# Mutating a nanobody against a cyclophilin-like archaeal protein

The target was a cyclophilin TM1367-like domain-containing protein from a Thermoprotei archaeon.

Target sequence: MLLSEKLKVIEVYKGAPEAIRKIIFSNPKYRVEIEIPEEIFDRIGGEEKIAPGHELLFQISSEKIDPKDWDLYAWGLPYIIKEKEEGKKILISMGGLQCIITSSEKIDLKLMEKIYLMIKVL

Starting nanobody, numbered sequentially along the chain: QVQLVESGGGLVRPGGSLRLSCAASGSNVDISFMGWYRQAPGKQRELVARISYSGRTKYADSVKGRFTISRDNAKNAVYLQMNSLKPEDTAVYYCNAVSLENDFTDYWGQGTQVTVSS

This is the structural model for those sequences.
């Protein structure tokens, strides 16, 4: 398990192109911005369940996880890791969509090594 | 915006102790790090101590073993216990908080004076 956190939704907005929804969620240790298709956003609860102040579970694994208990299950490749004194910023490609993680904690993500991302709406 | 309110500064004799306190209030911004910097007249501001949300600490070499930083996450508060104070510790002490927004954003308090003099 590379990351497993309960995070609070900070902002939800439409991306460019318009068929993309952007979600920013965080806690004091991590900040995540993820792009998902609008259709998927609607199916996992839409604005009724994914809005500022709402909570979700976010998980990253180096190994496949049973998707049954997750609302979103995707894979990605970290393609940029920016090291900083306070932590790191990681850009992850999910087949043309992006996930950006800003972390104040150690997270053992390696460039171009496949990872799995999971979201459960609470 | 995050607002930082400092307290606990003052005048103390060498060998004495002081405890600085700082509380963060304001917006719904999650605070990742909190800490203390100091600036003496004619010198650059320097890190004294910082502490992460998970409790990882860093200290300036000049204060190791004498100063202890701690944090109360429920109150968004940070504390600096300063023991065995020396004249060289005389400075304005600034509370600092760091959020993860915009690749780590710093917030600063107004500063509190610590004077160590016989």
């Amino acid at each position: 398990m590379l990351l497993s956190e309960k995070l609070k939704v900070i902002e939800v907005y439409k991306g460019a192109p318009e068929a993309i929804r952007k979600i920013i969620f965080s806690n004091p240790k991590y900040r995540v911005e993820i792009e998902i298709p609008e259709e998927i956003f609607d199916r996992i609860g839409g604005e009724e369940k994914i809005a500022p102040g709402h909570e979700l579970l976010f998980q990253i694994s180096s190994e496949k996880i049973d998707p049954k208990d997750w609302d979103l299950y995707a894979w990605g490749l970290p393609y940029i890791i920016k090291e900083k004194e306070e932590g790191k910023k990681i850009l992850i490609s999910m087949g043309g969509l992006q996930c950006i993680i800003t972390s104040s904690e150690k997270i053992d993500l390696k460039l171009m090594e496949k990872i799995y991302l999971m979201i459960k709406v609470l | 915006q995050v607002q930082l309110v400092e307290s606990g500064g003052g005048l103390v004799r060498p060998g004495g102790s002081l405890r600085l306190s700082c509380a963060a209030s304001g917006s719904n911004v999650d605070i990742s790090f909190m800490g203390w910097y100091r600036q003496a007249p004619g010198k650059q501001r320097e890190l004294v101590a910082r502490i992460s949300y998970s409790g990882r600490t860093k200290y300036a070499d000049s204060v190791k073993g004498r100063f202890t930083i701690s944090r109360d996450n429920a109150k968004n508060a940070v504390y600096l216990q300063m023991n065995s104070l020396k004249p060289e510790d005389t400075a304005v002490y600034y509370c600092n908080a760091v959020s993860l927004e915009n690749d780590f954003t710093d917030y600063w308090g107004q500063g509190t004076q610590v004077t160590v003099s016989s």

None of these binders was made or assayed; all structures and outcomes were computed predictions.

1. The first round changed binder valine 29 to alanine in CDR1 and aspartate 103 to phenylalanine in CDR3. With both mutations, binding was expected to increase over the starting design. Neither residue at position 29 touched the target steadily. Asp103 had formed salt bridges with target Lys84 and Lys89, whereas Phe103 lay against target Lys82, Glu83, Lys84, Lys88 and Lys89 and made a backbone hydrogen bond to Lys84. Binder Phe104 traded contact with target Lys84 for Ser104, and binder Ser32 lost its hydrogen bond to the backbone of target Pro28. The long hydrocarbon stems of lysines can cradle a ring, which may explain the gain, although neither mutation was tried alone. This variant became the template, the best design so far and the basis for further mutation.

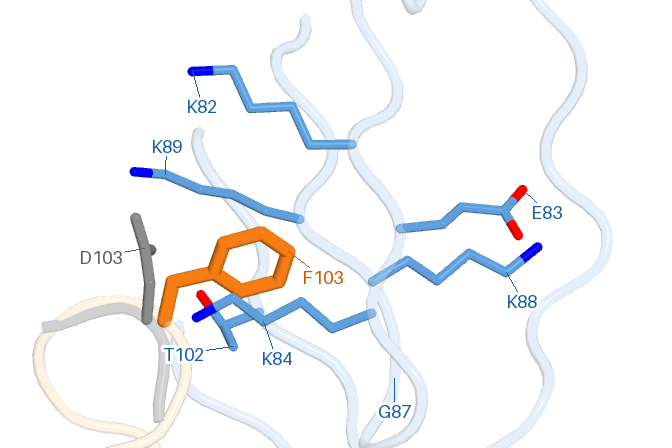
Aspartate 103 (gray) to phenylalanine (orange), with target residues in blue, including Lys82, Lys84 and Lys89. Each close-up shows one of several predicted models, with close polar atoms joined by dashes; the text counts only contacts that most of the models share.

2. For leucine 100 to tryptophan with phenylalanine 104 to serine, both in the binder's CDR3, the call was that predicted binding fell sharply. In the template, Leu100 rested on the target stretch from Pro28 to Arg31 and on Thr102, while Phe104 covered target Glu86, Gly87, Thr102 and Ser104. The variant could not be placed reliably. Crowding by tryptophan or a gap left by serine could have been responsible, and the pair was discarded.

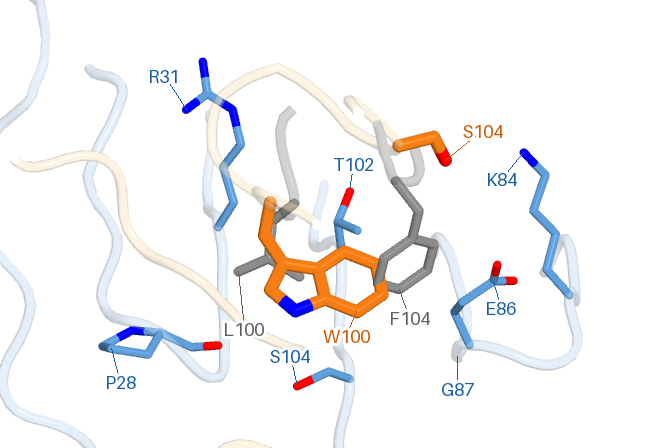
Leucine 100 to tryptophan and phenylalanine 104 to serine, overlaid on the template pose near target Pro28, Arg31, Glu86 and Thr102.

3. Judged against the template, binder leucine 100 to phenylalanine with phenylalanine 103 to methionine conferred greatly diminished predicted binding. No trustworthy complex emerged. A rigid ring may have fitted poorly beside target Tyr30 and Arg31, or flexible methionine may have been a poor substitute among the target's lysines. Neither mutation was kept.

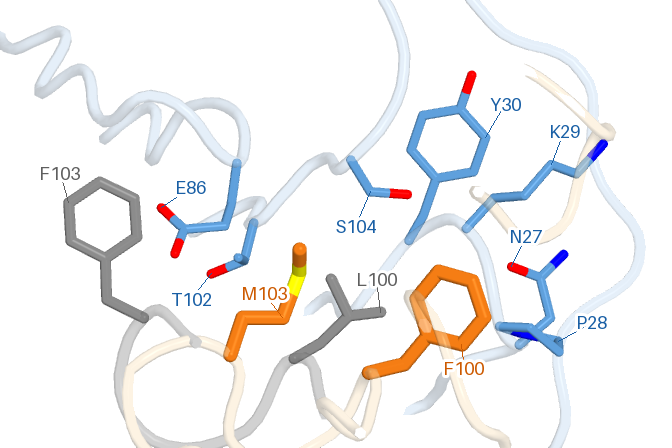
Leucine 100 to phenylalanine and phenylalanine 103 to methionine, overlaid on the template pose near target Pro28, Tyr30 and Thr102.

4. When binder serine 32 to tyrosine and glutamate 101 to alanine were applied, binding was predicted to weaken greatly. In the template, Ser32 of CDR1 only grazed target Pro28 and Ser104, and Glu101 of CDR3 only brushed target Arg31, yet the variant had no dependable binding position. Tyrosine may have lacked room, or a useful attraction to Arg31 may have been lost. The template stood.

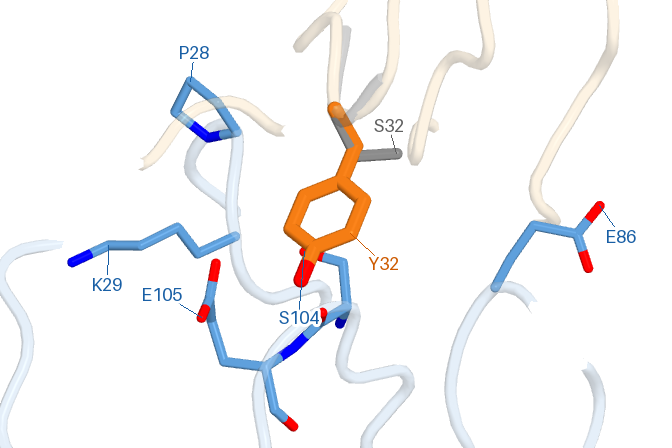
Serine 32 to tyrosine, overlaid on the template pose near target Pro28 and Ser104.

5. The binder mutations aspartate 30 to glycine and phenylalanine 103 to isoleucine severely compromised predicted affinity. Asp30, in CDR1, had hydrogen-bonded to target Ser26 and leaned on Asn27 and Pro28. With both this side chain and the ring at 103 gone, the binder's placement became uncertain. This round alone could not apportion the loss, and the variant was dropped.

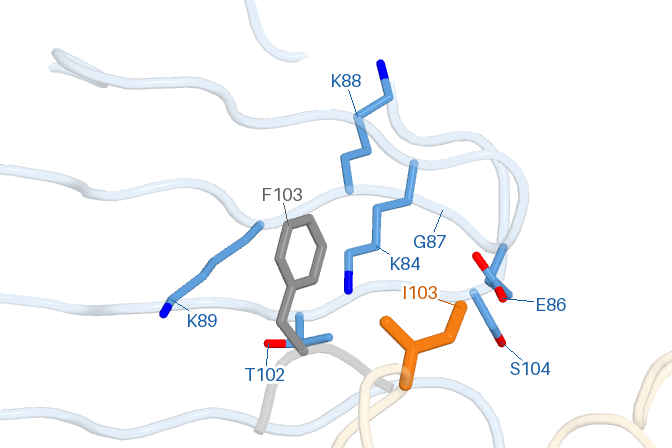
Phenylalanine 103 to isoleucine, overlaid on the template pose near target Lys84, Lys88 and Lys89.

6. For arginine 50 to lysine, in the binder's CDR2, the modelled result was improved binding. Both residues formed a salt bridge with target Glu85, and no other contact changed. Lysine's compact charged group may have fitted better beside binder Lys58, which shared that glutamate, but the contacts did not explain the gain. Lys50 entered the template.

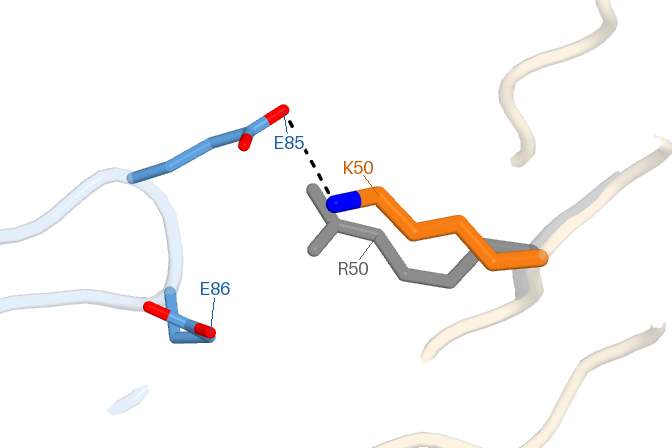
Arginine 50 to lysine, with target Glu85 and Glu86.

7. Once binder phenylalanine 103 to isoleucine was considered alone, binding was expected to decrease steeply relative to the template. Phe103 had spanned the target strands carrying Lys84 and Lys89, whereas the variant found no reliable fit. Isoleucine is also hydrophobic, but it is shorter and branches near the backbone, so shape probably mattered. Phe103 stayed.

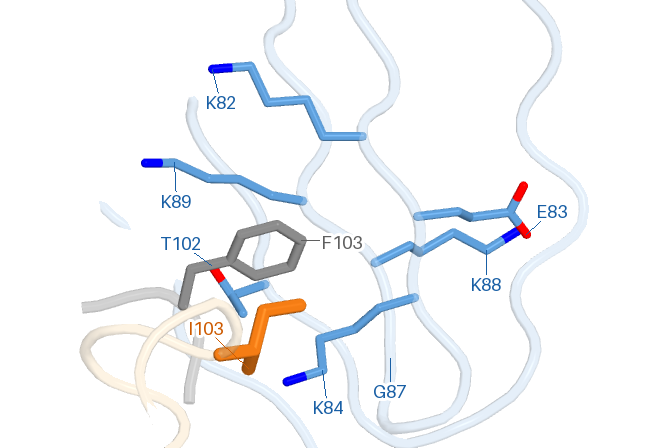
Phenylalanine 103 to isoleucine, with target Lys82, Lys84 and Lys89.

8. The forecast for binder serine 54 to proline with phenylalanine 104 to tyrosine was that binding went far down. Ser54, in CDR2, had hydrogen-bonded to target Glu105. Proline removed that hydroxyl and constrained the backbone, while tyrosine added a hydroxyl to the ring that had lain on target Gly87 and Thr102. Either could explain why no convincing complex formed, and neither was retained.

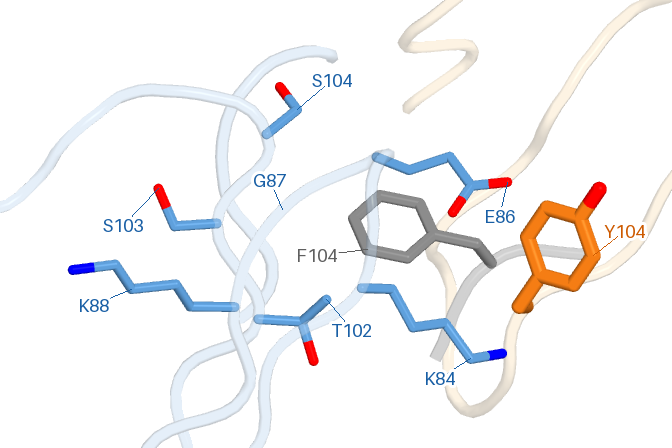
Phenylalanine 104 to tyrosine, overlaid on the template pose near target Glu86, Gly87 and Thr102.

9. Compared with the template, binder phenylalanine 104 to tyrosine alone gave much poorer predicted binding. The binder again lacked a well-defined position, so the preceding loss did not require proline. The site formed by target Glu86, Gly87, Thr102 and Ser104 may have offered neither room nor a partner for the added hydroxyl. The mutation was rejected.

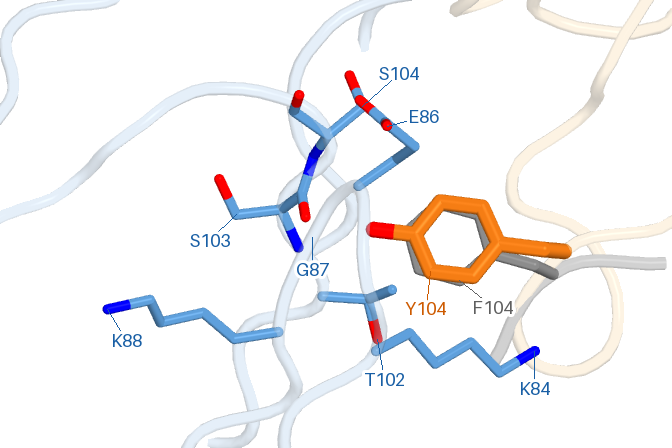
Phenylalanine 104 to tyrosine, with target Glu86, Gly87, Thr102 and Ser104.

10. When binder phenylalanine 104 to serine was applied by itself, the hold on the target was expected to weaken markedly. No reliable arrangement was found, presumably because a small polar side chain could not replace the ring over target Gly87 and Thr102. This mutation could therefore have accounted for round 2, leaving the effect of tryptophan at binder position 100 unknown. The template kept Phe104.

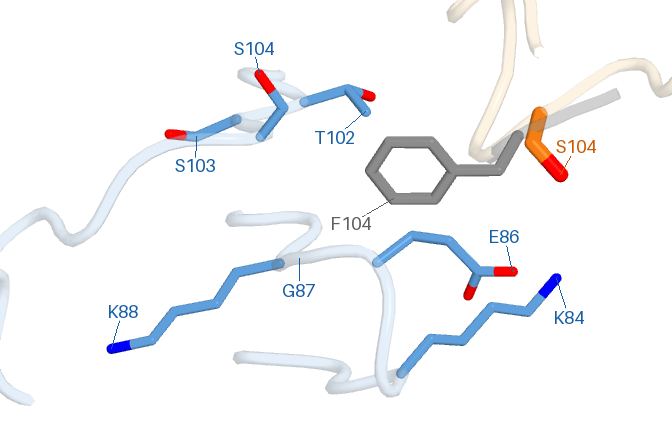
Phenylalanine 104 to serine, overlaid on the template pose near target Gly87, Thr102 and Ser104.

11. The tyrosine 53 to arginine mutation, in the binder's CDR2, greatly reduced predicted affinity. Tyr53 had rested against target Pro28 and Lys29, and the variant could not be positioned with confidence. Aromatic rings stack well on proline, whereas arginine may have sacrificed that fit and brought a like charge toward Lys29. Tyr53 was retained.

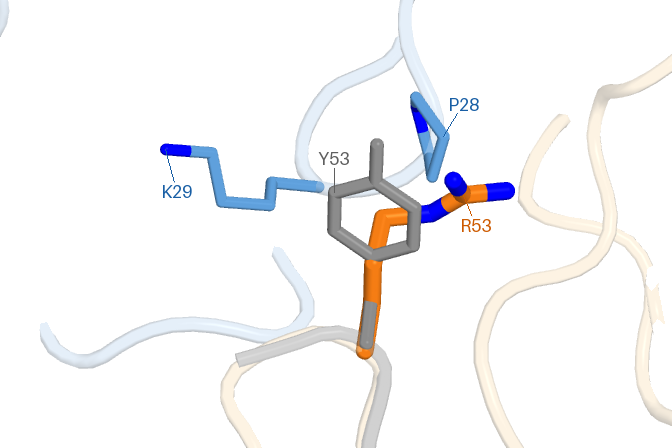
Tyrosine 53 to arginine, overlaid on the template pose near target Pro28 and Lys29.

12. For binder phenylalanine 103 to leucine, the computed result was severely impaired binding. The ring's packing among the target's lysines gave way to an uncertain placement. Leucine branches farther from the backbone than isoleucine, so its failure suggested that the ring's flat face and reach mattered more than branching. The contacts did not explain why the original aspartate had supported a defined complex when these residues did not. The template was unchanged.

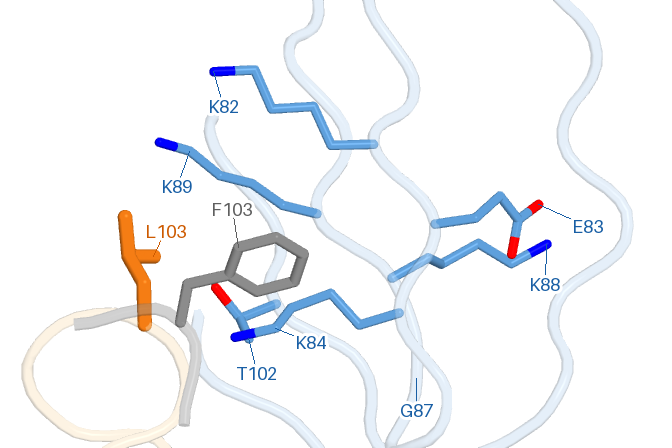
Phenylalanine 103 to leucine, with target Lys82, Lys84 and Lys89.

13. With binder phenylalanine 104 to arginine, binding was expected to fall far below that of the template. Target Glu86 might have seemed an inviting salt-bridge partner, but no credible complex resulted. The site apparently favored a nonpolar ring over a long charged side chain, which is costly to remove from water. Arginine was not adopted.

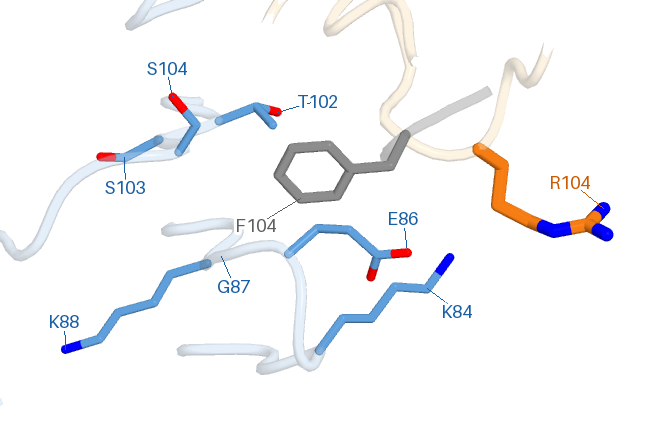
Phenylalanine 104 to arginine, overlaid on the template pose near target Lys84, Glu86 and Thr102.

14. The call for binder lysine 50 to arginine with phenylalanine 103 to isoleucine was a large drop in predicted binding. The variant's position on the target was unresolved. Arg50 had paired with target Glu85 in earlier designs, whereas Ile103 alone had been disruptive in round 7, so losing the ring was probably the main cause. Both mutations were set aside.

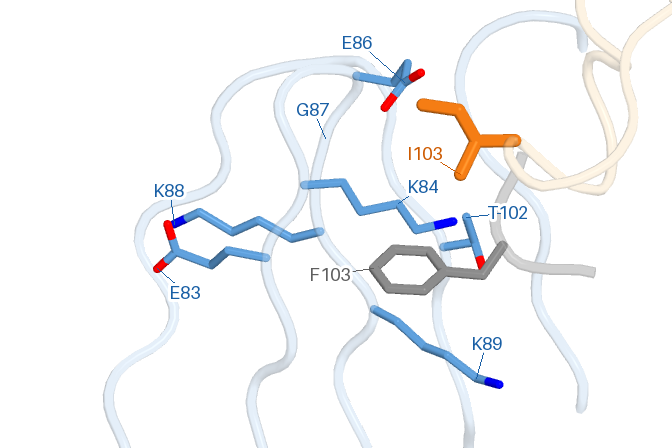
Phenylalanine 103 to isoleucine, overlaid on the template pose near target Glu83, Lys84 and Lys89.

15. Judged against the template, binder aspartate 30 to glycine conferred improved predicted binding. Gly30 gave up the hydrogen bond to target Ser26 and the packing against Asn27, and only skimmed Pro28. In exchange, binder Ala29 settled on target Ile10, and binder Ser32 regained its hydrogen bond to the backbone of target Pro28. Glycine's small size and flexibility may have let CDR1 sit more favorably. The result also pointed to isoleucine as the liability in round 5. Gly30 joined the template.

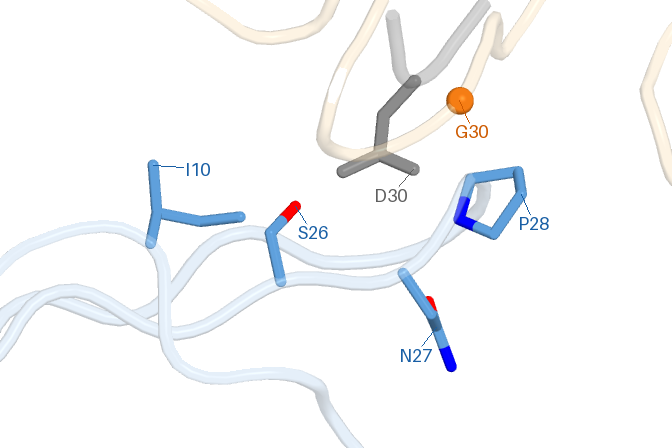
Aspartate 30 to glycine, with target Ile10, Ser26, Asn27 and Pro28.

16. When binder phenylalanine 104 to leucine was applied, binding was predicted to weaken substantially. Leu104 touched target Lys84 and Glu86 but lost the ring's contacts with Gly87, Thr102 and Ser104. Binder Ser32 also lost its hydrogen bond to target Pro28. A new salt bridge from binder Lys50 to target Glu86 evidently did not compensate, suggesting that filling this site mattered more than adding a charge pair. Phe104 remained.

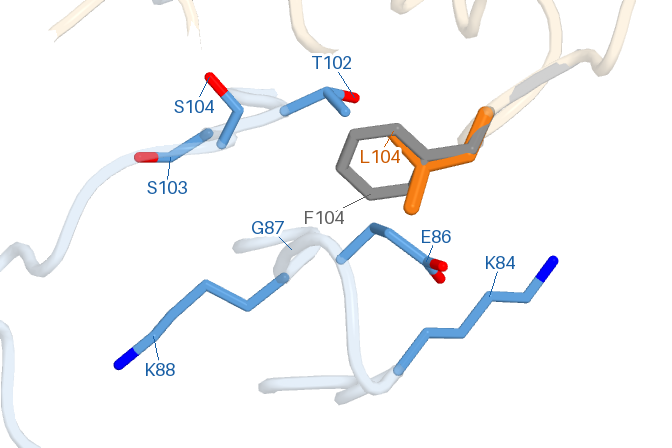
Phenylalanine 104 to leucine, with target Lys84, Glu86, Gly87 and Thr102.

17. The binder mutations lysine 58 to asparagine and phenylalanine 103 to glycine heavily compromised modelled affinity. Lys58, in CDR2, had formed a salt bridge with target Glu85, which neutral asparagine could not reproduce, and glycine left no side chain to lie among the target's lysines. No dependable complex was obtained, the effects could not be separated, and the template stood.

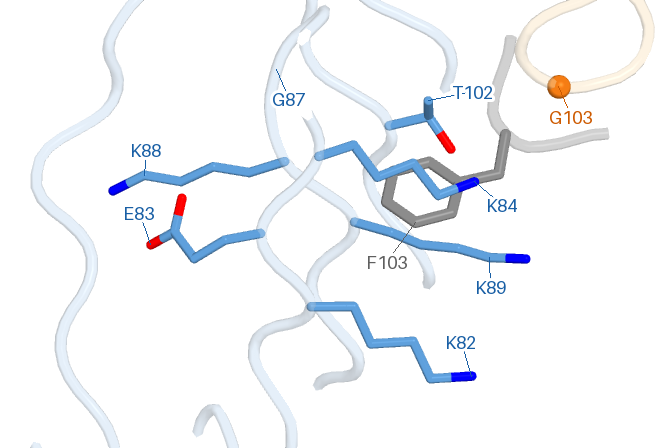
Phenylalanine 103 to glycine, with target Lys82, Lys84 and Lys89.

18. For binder serine 54 to arginine, the modelled result was greatly impaired binding. Ser54 had hydrogen-bonded to target Glu105, but Arg54, despite its complementary charge, made no lasting contact with the target. The long side chain may not have fitted where serine did, although the contacts alone did not explain so large a loss. Ser54 was kept.

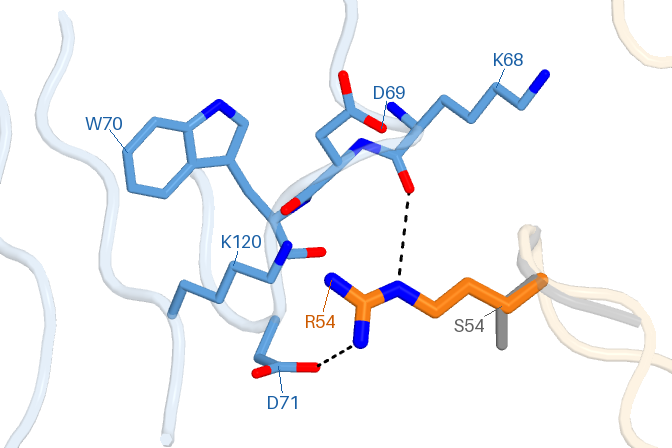
Serine 54 to arginine, with the template overlaid on the variant's pose and target Lys68, Asp69, Trp70, Asp71 and Lys120 drawn.

19. Once binder lysine 58 to tyrosine and phenylalanine 103 to leucine were combined, binding was expected to decrease sharply. The variant gave up a charge partner for target Glu85 and the ring beside target Lys84, and it could not be placed securely. Leu103 alone had caused a large loss in round 12, so the effect of Tyr58 remained unknown. Neither mutation was carried forward.

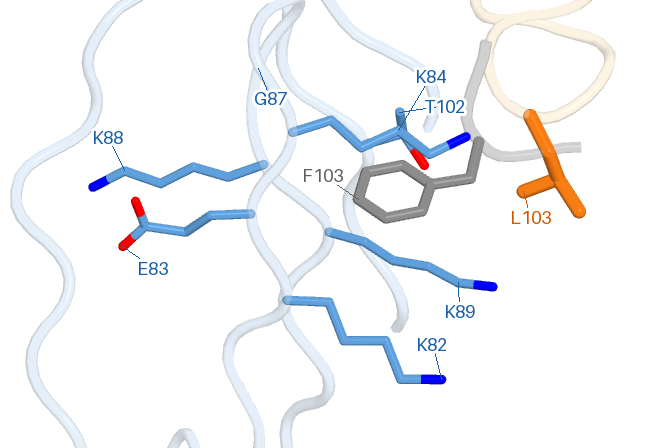
Phenylalanine 103 to leucine, overlaid on the template pose near target Lys82, Lys84 and Lys89.

The best design overall came from round 15 and was predicted to bind far better than the starting nanobody, with a confidently modelled interface. It carried valine 29 to alanine, aspartate 30 to glycine, arginine 50 to lysine and aspartate 103 to phenylalanine.

Final sequence: QVQLVESGGGLVRPGGSLRLSCAASGSNAGISFMGWYRQAPGKQRELVAKISYSGRTKYADSVKGRFTISRDNAKNAVYLQMNSLKPEDTAVYYCNAVSLENFFTDYWGQGTQVTVSS

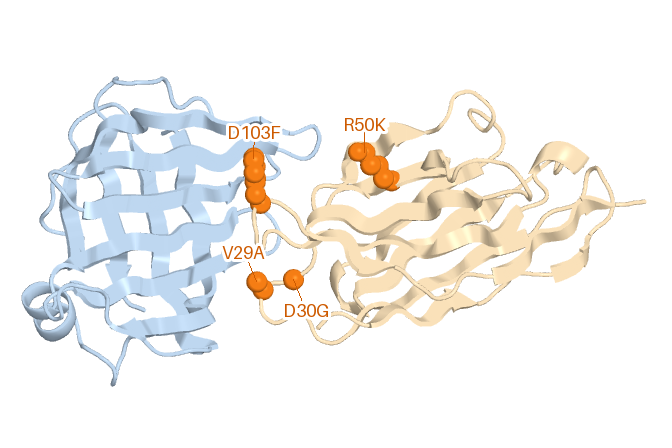
The final complex, with the target pale blue, the binder pale orange and the side chains that differ from the start as orange spheres.

Although this face of the target was rich in charged residues, the predictions favored closely fitted nonpolar side chains in CDR3. Binder Phe103 lay across the target's lysine-rich strands, and binder Phe104 covered target Glu86, Gly87, Thr102 and Ser104. Binder Leu100 added packing against target Lys29, Tyr30, Arg31 and Thr102, though it was never varied alone.

In CDR2, the favored design met target Glu85 with Lys50 and Lys58, target Glu105 with Ser54 and Arg56, and target Pro28 and Lys29 with the ring of Tyr53. In CDR1, the predictions favored glycine at position 30, with Ala29 against target Ile10 and Ser32 bonded to the backbone of target Pro28. Binder Phe33 rested on target Glu86 and Ser104, and binder Asn28 made a backbone hydrogen bond to target Lys8.

The predictions disfavored isoleucine or leucine at binder position 103, every replacement tried at 104, even tyrosine, and arginine at 53 or 54. Bulkier residues at 32 and 100, proline at 54 and loss of charge at 58 or 101 appeared only in unsuccessful pairs, so the case against them was weaker. On the whole, the predictions rewarded side chains that fitted the surface more consistently than those that merely offered an opposite charge.